Student: The target is a carrier domain-containing protein from Xenorhabdus, possibly just one domain of it: MNKYISVVCEELSAILFIEKNGIDEKSSLINELGADSLDVIDLSFNLSKKLKITMPTKSVFAHANDILPESCLARLLDGDILTHEGKGLLIHSCYRYTEEQLNAINTLGDVFGETNVHNWASLCQAVCESNGKSADEVIIGEIEKYCSGILAKS

The starting binder is a nanobody: QVQLVESGGGSVQAGGSLRLSCAASGSTSGIKVYGWFRQAPGKEREGVAALLVPFLVMYYADSVKGRFTVSLDNAKNTVYLQMNSLKPEDTALYYCAAETRYRRTNLAPENYDYWGQGTQVTVSA

Backbone model:
């Protein structure tokens, strides 16, 4: 088992009062494990302390909403609905969403609801390996790189 | 301190649309949640919609889901409520609210410290 998967499972077990053996890497926090937004925030703080990294202050699309011009943001989102290019951003993010997950993800609410242990573990690993960057810096850099690529092809 | 000012209320016929705005000023960088609430005469204030800022996640009361949309222009510190397919039962005084701390529930009025003065929405049959 990846050490980041193990750490995420341990923290979720403690936060949600569920046995660790009922949690695996494909378990979605909200939709399957019953976490709410406060539990996700608690997970993030606990992982920050345990791994000694700076966890994200905003989700991928919250960062995108804040930093992208409207013309680029509109390529990724139609309201709260993800476009094909919006789903592409998720796959290319440090959360490492999979094509299989995207079958159940159409809206921003689905992103929040379907984010799983693998996604959180992948984020933690990417930040730990980033040579001192915060999660926000990693995510913002990925958004900028992705959007430069799609704008060059339009 | 956070100040909230609603606008965009008015009278429309059933089936019509309105867009409410809520301009936030003051110490807005700490806001974690925006909420829209409403209070009809003789009723308790009820949650309509909320937006969890760090995740850009929206919550809706069942009675408005599919008809109302909350959104945020973070550069303008303005949250919107687009109200479509309005019904007479949507008639109420609508309030914008904000909270700087995370709470377990986002449609509960007791979890918000900052409130606007309200804007009236009247939907005639």
């Amino acid at each position: 088992m990846n050490k980041y998967i193990s750490v995420v499972c341990e923290e979720l077990s403690a936060i949600l009062f569920i046995e660790k053996n009922g949690i695996d890497e494909k378990s979605s926090l909200i939709n399957e494990l019953g976490a709410d937004s406060l539990d996700v925030i608690d997970l993030s703080f606990n992982l920050s302390k345990k791994l000694k990294i700076t966890m994200p202050t905003k989700s991928v699309f919250a960062h995108a909403n804040d930093i992208l011009p409207e013309s680029c943001l509109a390529r990724l989102l139609d309201g709260d609905i993800l476009t094909h290019e919006g789903k592409g951003l998720l796959i290319h993010s440090c959360y490492r969403y999979t094509e299989e997950q995207l079958n159940a993800i159409n809206t921003l609410g689905d992103v929040f609801g379907e984010t799983n242990v693998h996604n959180w573990a992948s984020l933690c690993q990417a930040v730990c390996e980033s040579n001192g960057k915060s999660a926000d810096e990693v995510i913002i850099g990925e958004i900028e790189k992705y959007c430069s690529g799609i704008l060059a092809k339009s | 301190q956070v100040q909230l000012v609603e606008s965009g209320g008015g009278s429309v016929q059933a089936g019509g649309s309105l867009r409410l705005s809520c301009a936030a000023s003051g110490s807005t960088s700490g806001i974690k949640v925006y909420g829209w609430f409403r209070q009809a005469p003789g009723k308790e204030r009820e949650g309509v919609a909320a937006l969890l800022v760090p995740f850009l996640v929206m919550y809706y009361a069942d009675s408005v889901k599919g008809r109302f949309t909350v959104s945020l222009d973070n550069a303008k510190n303005t949250v919107y409520l687009q109200m479509n397919s309005l019904k007479p039962e949507d008639t109420a005084l609508y309030y914008c609210a904000a909270e700087t701390r995370y709470r377990r529930t986002n449609l509960a009025p007791e979890n918000y410290d900052y409130w606007g003065q309200g804007t009236q929405v009247t939907v005639s049959a």

How does it sit on the target?

Tutor: The prediction cannot place it with any confidence. Every structure we discuss, and every gain or setback, is a computational estimate rather than a measurement. Residues are numbered sequentially along each chain, not by an antibody scheme, and each candidate is compared with the baseline, the best design so far.

Student: What does the binder mutation L56→D, in CDR2, do?

Tutor: It comes out behind in the prediction. A hydrophobic side chain becomes a negatively charged one, but neither version has a reliable placement, so contacts cannot explain the result.

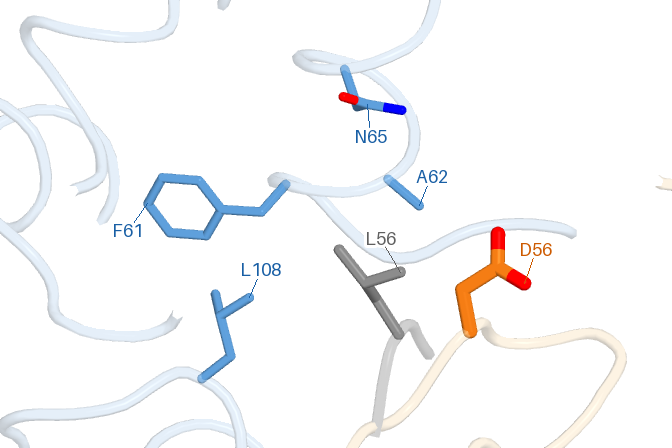
L56→D, with the old side chain in gray, the new one in orange, and target F61, A62, N65 and L108 in blue. The close-ups each come from a single predicted structure, whose polar contacts are dashed; the text counts only contacts that most of the models share.

Student: And L56→V, at the same position?

Tutor: That also comes out behind. Valine stays hydrophobic, though it is shorter and branches nearer the backbone. The binder's placement remains uncertain, and the starting design remains the baseline.

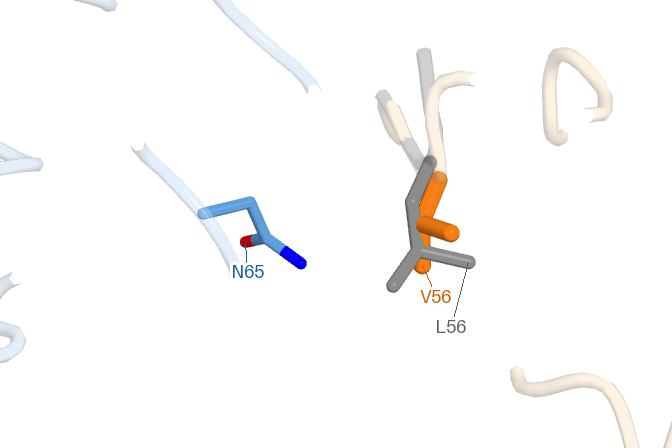
L56→V beside target N65, with the old binder laid onto the new pose.

Student: What about V57→N together with Y59→F, both in CDR2?

Tutor: The pair falls behind in the prediction. One mutation adds a polar amide and the other removes a hydroxyl. There are no dependable contacts before or after, and their effects cannot be separated.

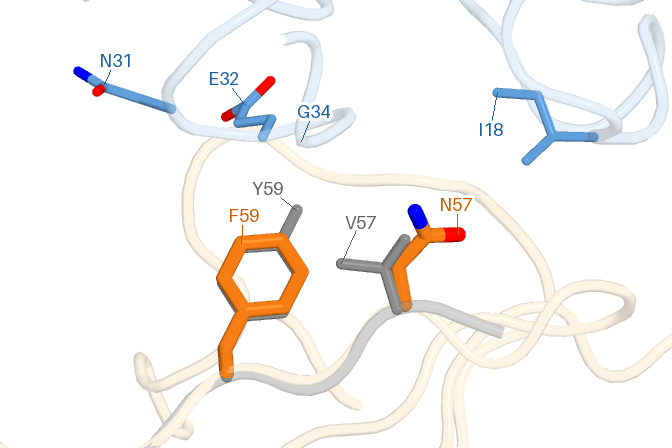
V57→N and Y59→F near target I18, N31, E32 and G34, with the old binder laid onto the new pose.

Student: How does Y102→L, in CDR3, fare?

Tutor: The modelled interface improves greatly. The binder now takes a definite position, with its L102 against L38 and I41 on a target helix. A compact aliphatic side chain probably suits these two aliphatic partners better than a broad ring with a polar tip. This candidate becomes the baseline.

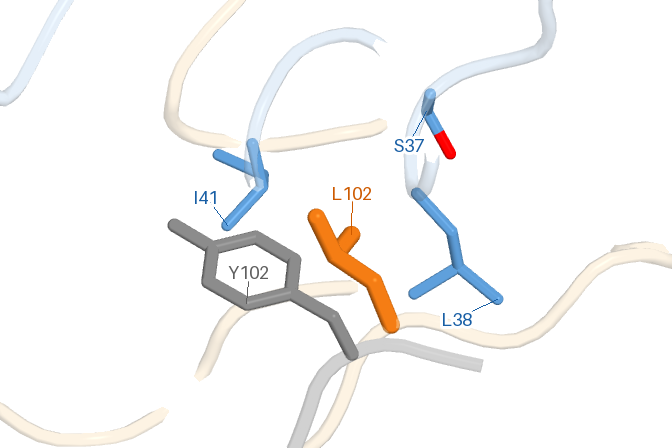
Y102→L with target S37, L38 and I41.

Student: On that baseline, what comes of L56→V with R104→Y, in CDR3?

Tutor: The modelled interface deteriorates sharply. In the baseline, binder L56 nestles among target F61, A62, N65 and L108. Binder R104 lies against target D36 and L38 and forms salt bridges with D36 and D39. After the mutations, no placement is trustworthy. Valine has less reach and tyrosine lacks the positive charge, so either or both could be responsible.

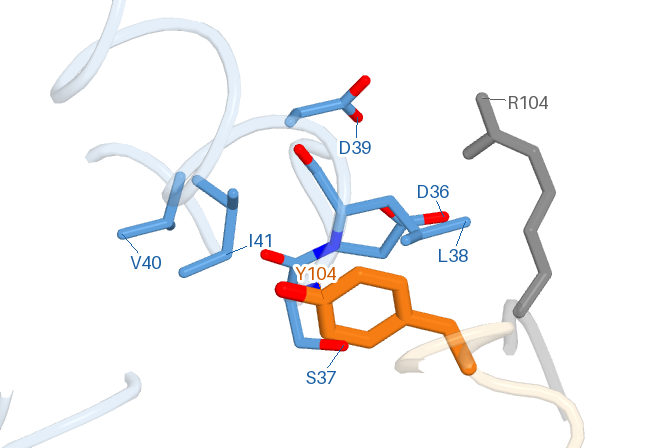
R104→Y with target D36, L38, D39 and their neighbours, the candidate laid onto the earlier design's pose.

Student: What happens with M58→P, in CDR2?

Tutor: It comes out ahead in the prediction. Methionine rests against target L108, and proline keeps that contact while adding target D80. Elsewhere, binder Y60 gains a hydrogen bond to target D80 and binder T69 meets target G79, although binder L102 loses touch with target L38. Proline restricts the backbone, which may hold this stretch in a shape that brings the framework to the target's loop. The baseline now carries L102 and P58.

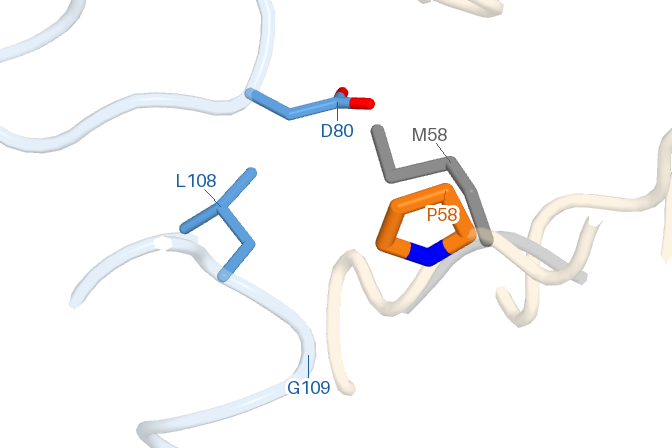
M58→P with target D80, L108 and G109.

Student: And T105→N, in CDR3?

Tutor: This candidate finishes behind the baseline. Neither threonine nor asparagine makes a consistent contact with the target, so the contacts offer no explanation.

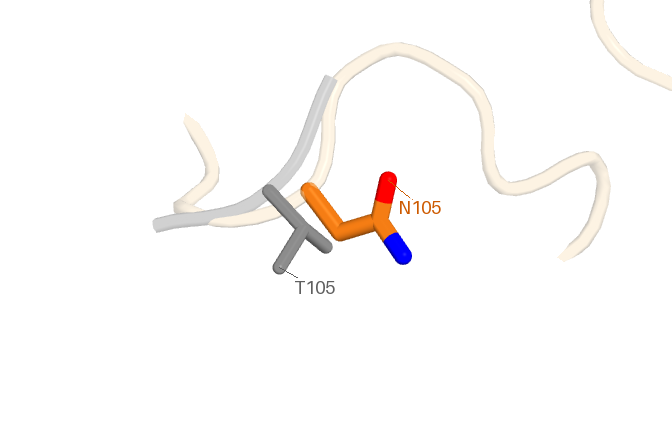
T105→N, with no target residue close enough to be drawn.

Student: What do L102→F and R103→A do together in CDR3?

Tutor: They come out far behind in the prediction. Phenylalanine touches target L38 and I41, where the baseline's leucine reaches only I41. Alanine gives up the arginine's faint contact with target S37 and L38. Farther away, binder F55 parts from target S37, binder Y60 loses its hydrogen bond to target D80, and binder T69 leaves target G79. A local gain can thus accompany losses across the interface, perhaps because the binder shifts, though neither mutation can be blamed alone.

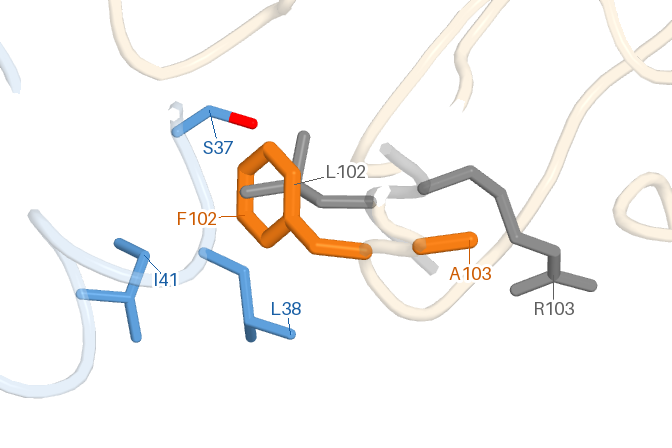
L102→F and R103→A with target S37, L38 and I41.

Student: How about Y59→A, in the binder's CDR2?

Tutor: The modelled interface deteriorates a great deal. The tyrosine only grazes target F112, and alanine has no lasting contact. So small a loss hardly explains the result. The ring may help support the binder's own loop.

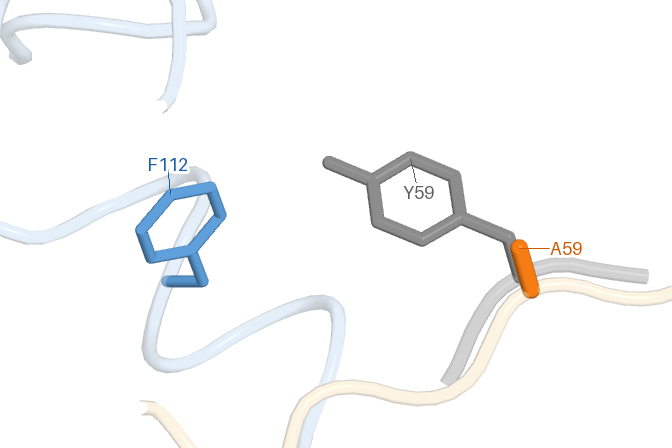
Y59→A with target F112.

Student: What is the outcome for F55→D, in the same loop?

Tutor: It lands far behind in the prediction. Binder F55 sits against target S37, V40, I41 and F112, and its backbone hydrogen-bonds to target S59. With aspartate, the binder has no settled position. That patch is largely hydrophobic, so a short, charged side chain would probably leave space unfilled and be costly to bury.

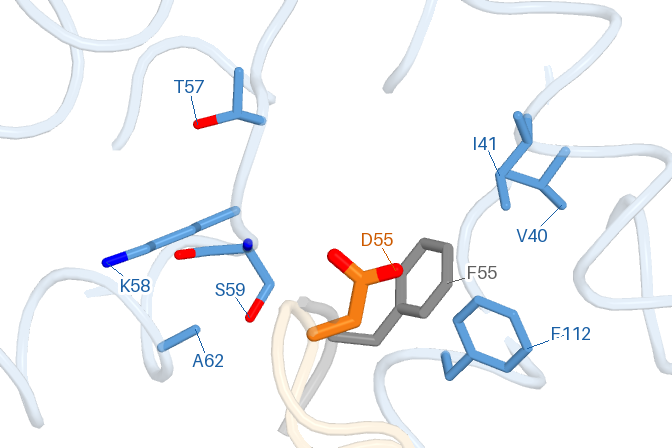
F55→D with target V40, I41, S59, F112 and nearby residues.

Student: And L52→V, also in CDR2?

Tutor: The modelled interface deteriorates markedly. Binder L52 merely brushes target S37, yet with valine the complex is no longer predicted reliably. The direct contact does not account for that, so leucine may have a role in shaping the loop.

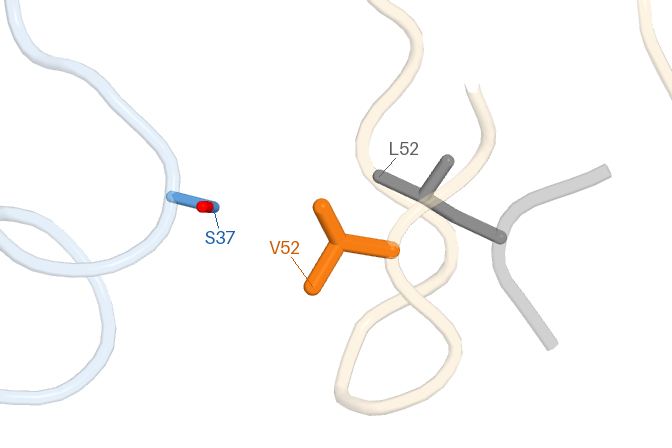
L52→V with target S37.

Student: What does L102→Y do, restoring the starting residue with P58 now present?

Tutor: It puts the candidate far behind the baseline. Leucine's contact with target I41 gives way to an uncertain placement of the whole binder. The preference for leucine over tyrosine therefore holds with either methionine or proline at binder position 58.

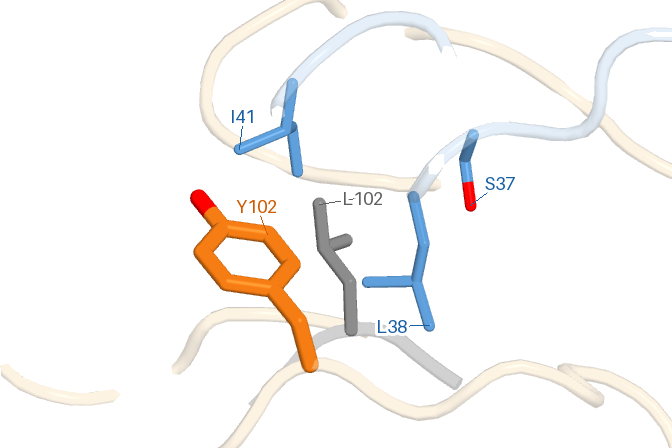
L102→Y with target S37, L38 and I41.

Student: What about V57→M in CDR2, combined with R104→Y?

Tutor: Here the modelled interface deteriorates severely. In the baseline, binder V57 leans on target F112, while binder R104 forms a salt bridge with target D36 and touches L38. The candidate cannot be positioned with confidence. Both candidates containing R104→Y do poorly, which suggests the charge matters, but each has a second mutation that could contribute.

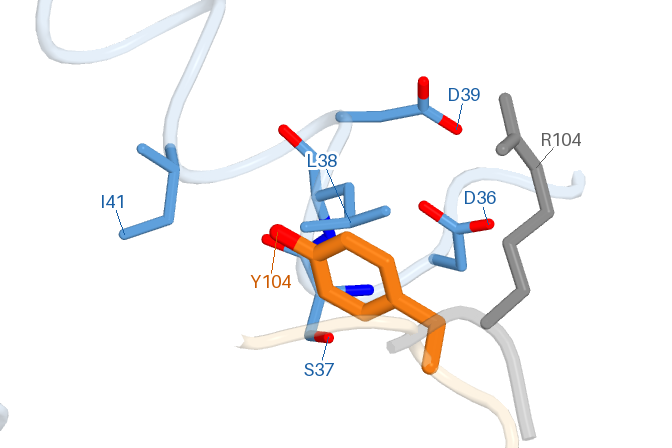
R104→Y with target D36, S37, L38, D39 and I41, the candidate laid onto the earlier design's pose.

Student: How does L52→I turn out?

Tutor: Far behind in the prediction. Leucine's light touch on target S37 is again replaced by an unresolved placement. Isoleucine is the same size as leucine but, like valine, branches next to the backbone. Both results fit the idea that side-chain shape matters here.

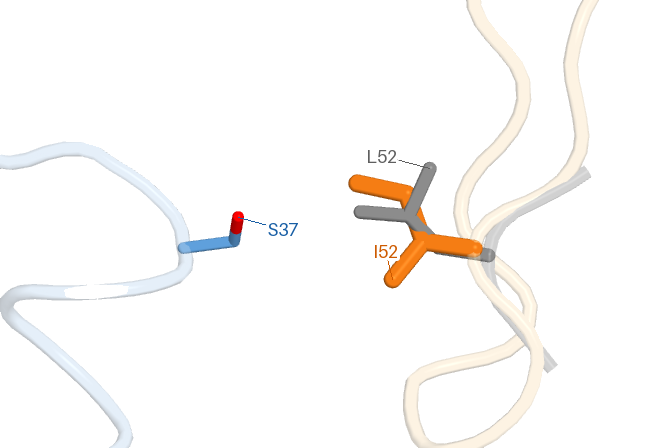
L52→I with target S37.

Student: And L102→R?

Tutor: The modelled interface deteriorates steeply. Leucine lies against target I41, whereas the arginine version has no dependable arrangement on the target. A long, charged side chain is presumably a poor partner for that aliphatic surface.

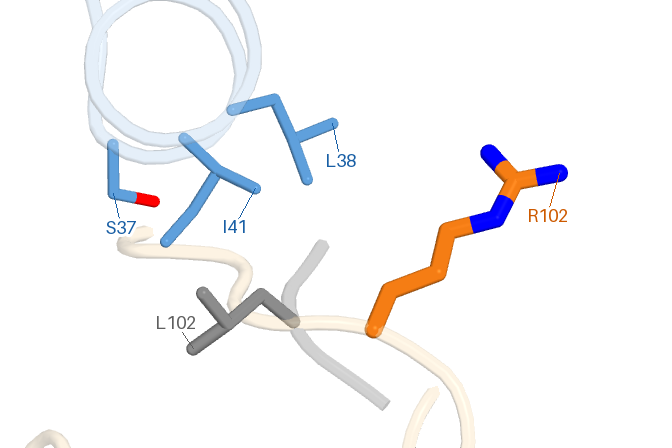
L102→R with target S37, L38 and I41, the candidate laid onto the earlier design's pose.

Student: What comes of P54→Y, in CDR2, with R104→I?

Tutor: The pair comes out far behind. Tyrosine keeps the proline's backbone-to-backbone hydrogen bond with target S59. It also adds contacts with target I41, T57 and K58, and a hydrogen bond to the backbone of target P56. Isoleucine still touches target D36, but loses the salt bridge and the contact with L38. Binder Y60 also loses its hydrogen bond to target D80, and binder L102 separates from target I41. The losses appear to outweigh the additions, though each mutation's share is unknown.

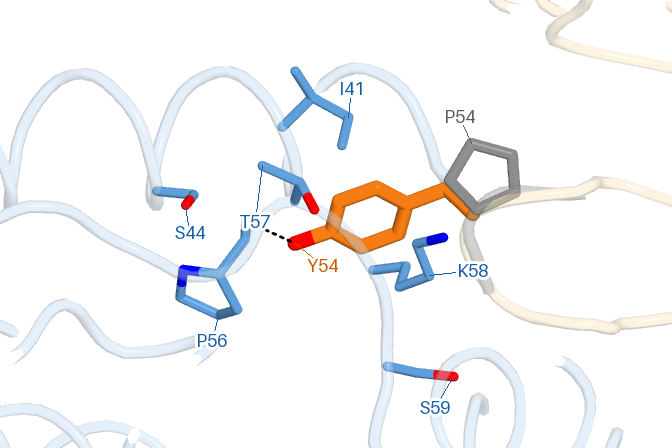
P54→Y with target I41, S44, P56, T57, K58 and S59.

Student: What about P54→E with R103→S?

Tutor: The modelled interface improves. Glutamate preserves the backbone-to-backbone hydrogen bond with target S59 and adds no contact of its own. Serine just skims target S37, where arginine skims both S37 and L38, and binder L102 regains target L38. The smaller neighbour may give that leucine room, or the less positive charge overall may help, but neither mutation is tested alone. Both join the baseline.

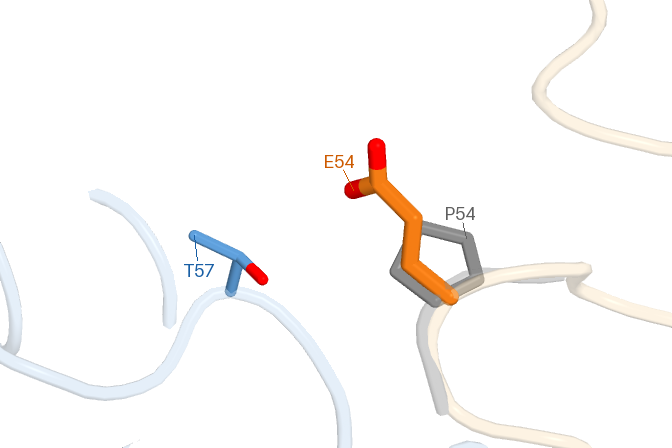
P54→E with target T57.

Student: Which design is best overall?

Tutor: The one carrying P54→E, M58→P, Y102→L and R103→S: QVQLVESGGGSVQAGGSLRLSCAASGSTSGIKVYGWFRQAPGKEREGVAALLVEFLVPYYADSVKGRFTVSLDNAKNTVYLQMNSLKPEDTALYYCAAETRLSRTNLAPENYDYWGQGTQVTVSA

It comes out far ahead of the start in the prediction, and its interface is modelled with confidence.

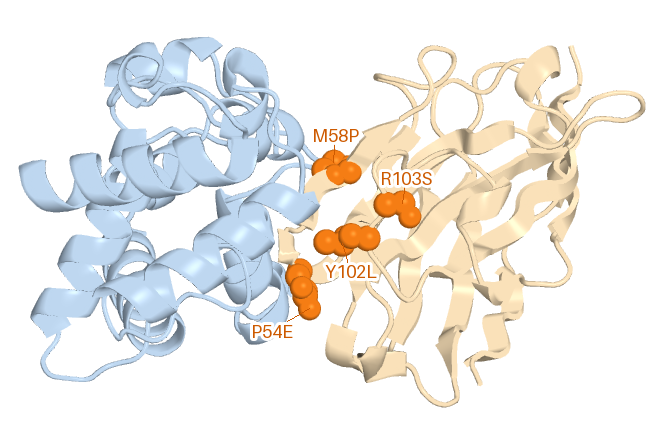
The whole final complex, with the target in pale blue, the binder in pale orange, and the side chains that differ from the start as orange spheres.

Student: So what does this target want from a binder?

Tutor: The predictions favor a hydrophobic CDR2 at the centre. Binder F55 covers target S37, V40, I41 and F112. Binder L56 fits among target F61, A62, N65 and L108, and binder V57 meets target F112. The backbone at binder positions 54 and 55 hydrogen-bonds to target S59, and proline at 58 rests on target D80 and L108.

The framework extends this surface. Binder Y60 hydrogen-bonds to target D80, binder N74 to target D66, and the backbone of binder L72 to target N65, while binder T69 touches target G79. None of those positions is varied, so their preferences are unknown.

In CDR3, the predictions favor leucine at 102, facing target S37, L38 and I41. Serine is acceptable at 103, at least alongside binder E54. Arginine at 104 pairs with target D36 and seems worth keeping, although it is never mutated alone.

On the binder, the predictions disfavor aspartate at 55 or 56, valine at 56, and tyrosine, arginine or possibly phenylalanine at 102. They also favor leaving L52, Y59 and T105 in place, even though these make little or no contact with the target.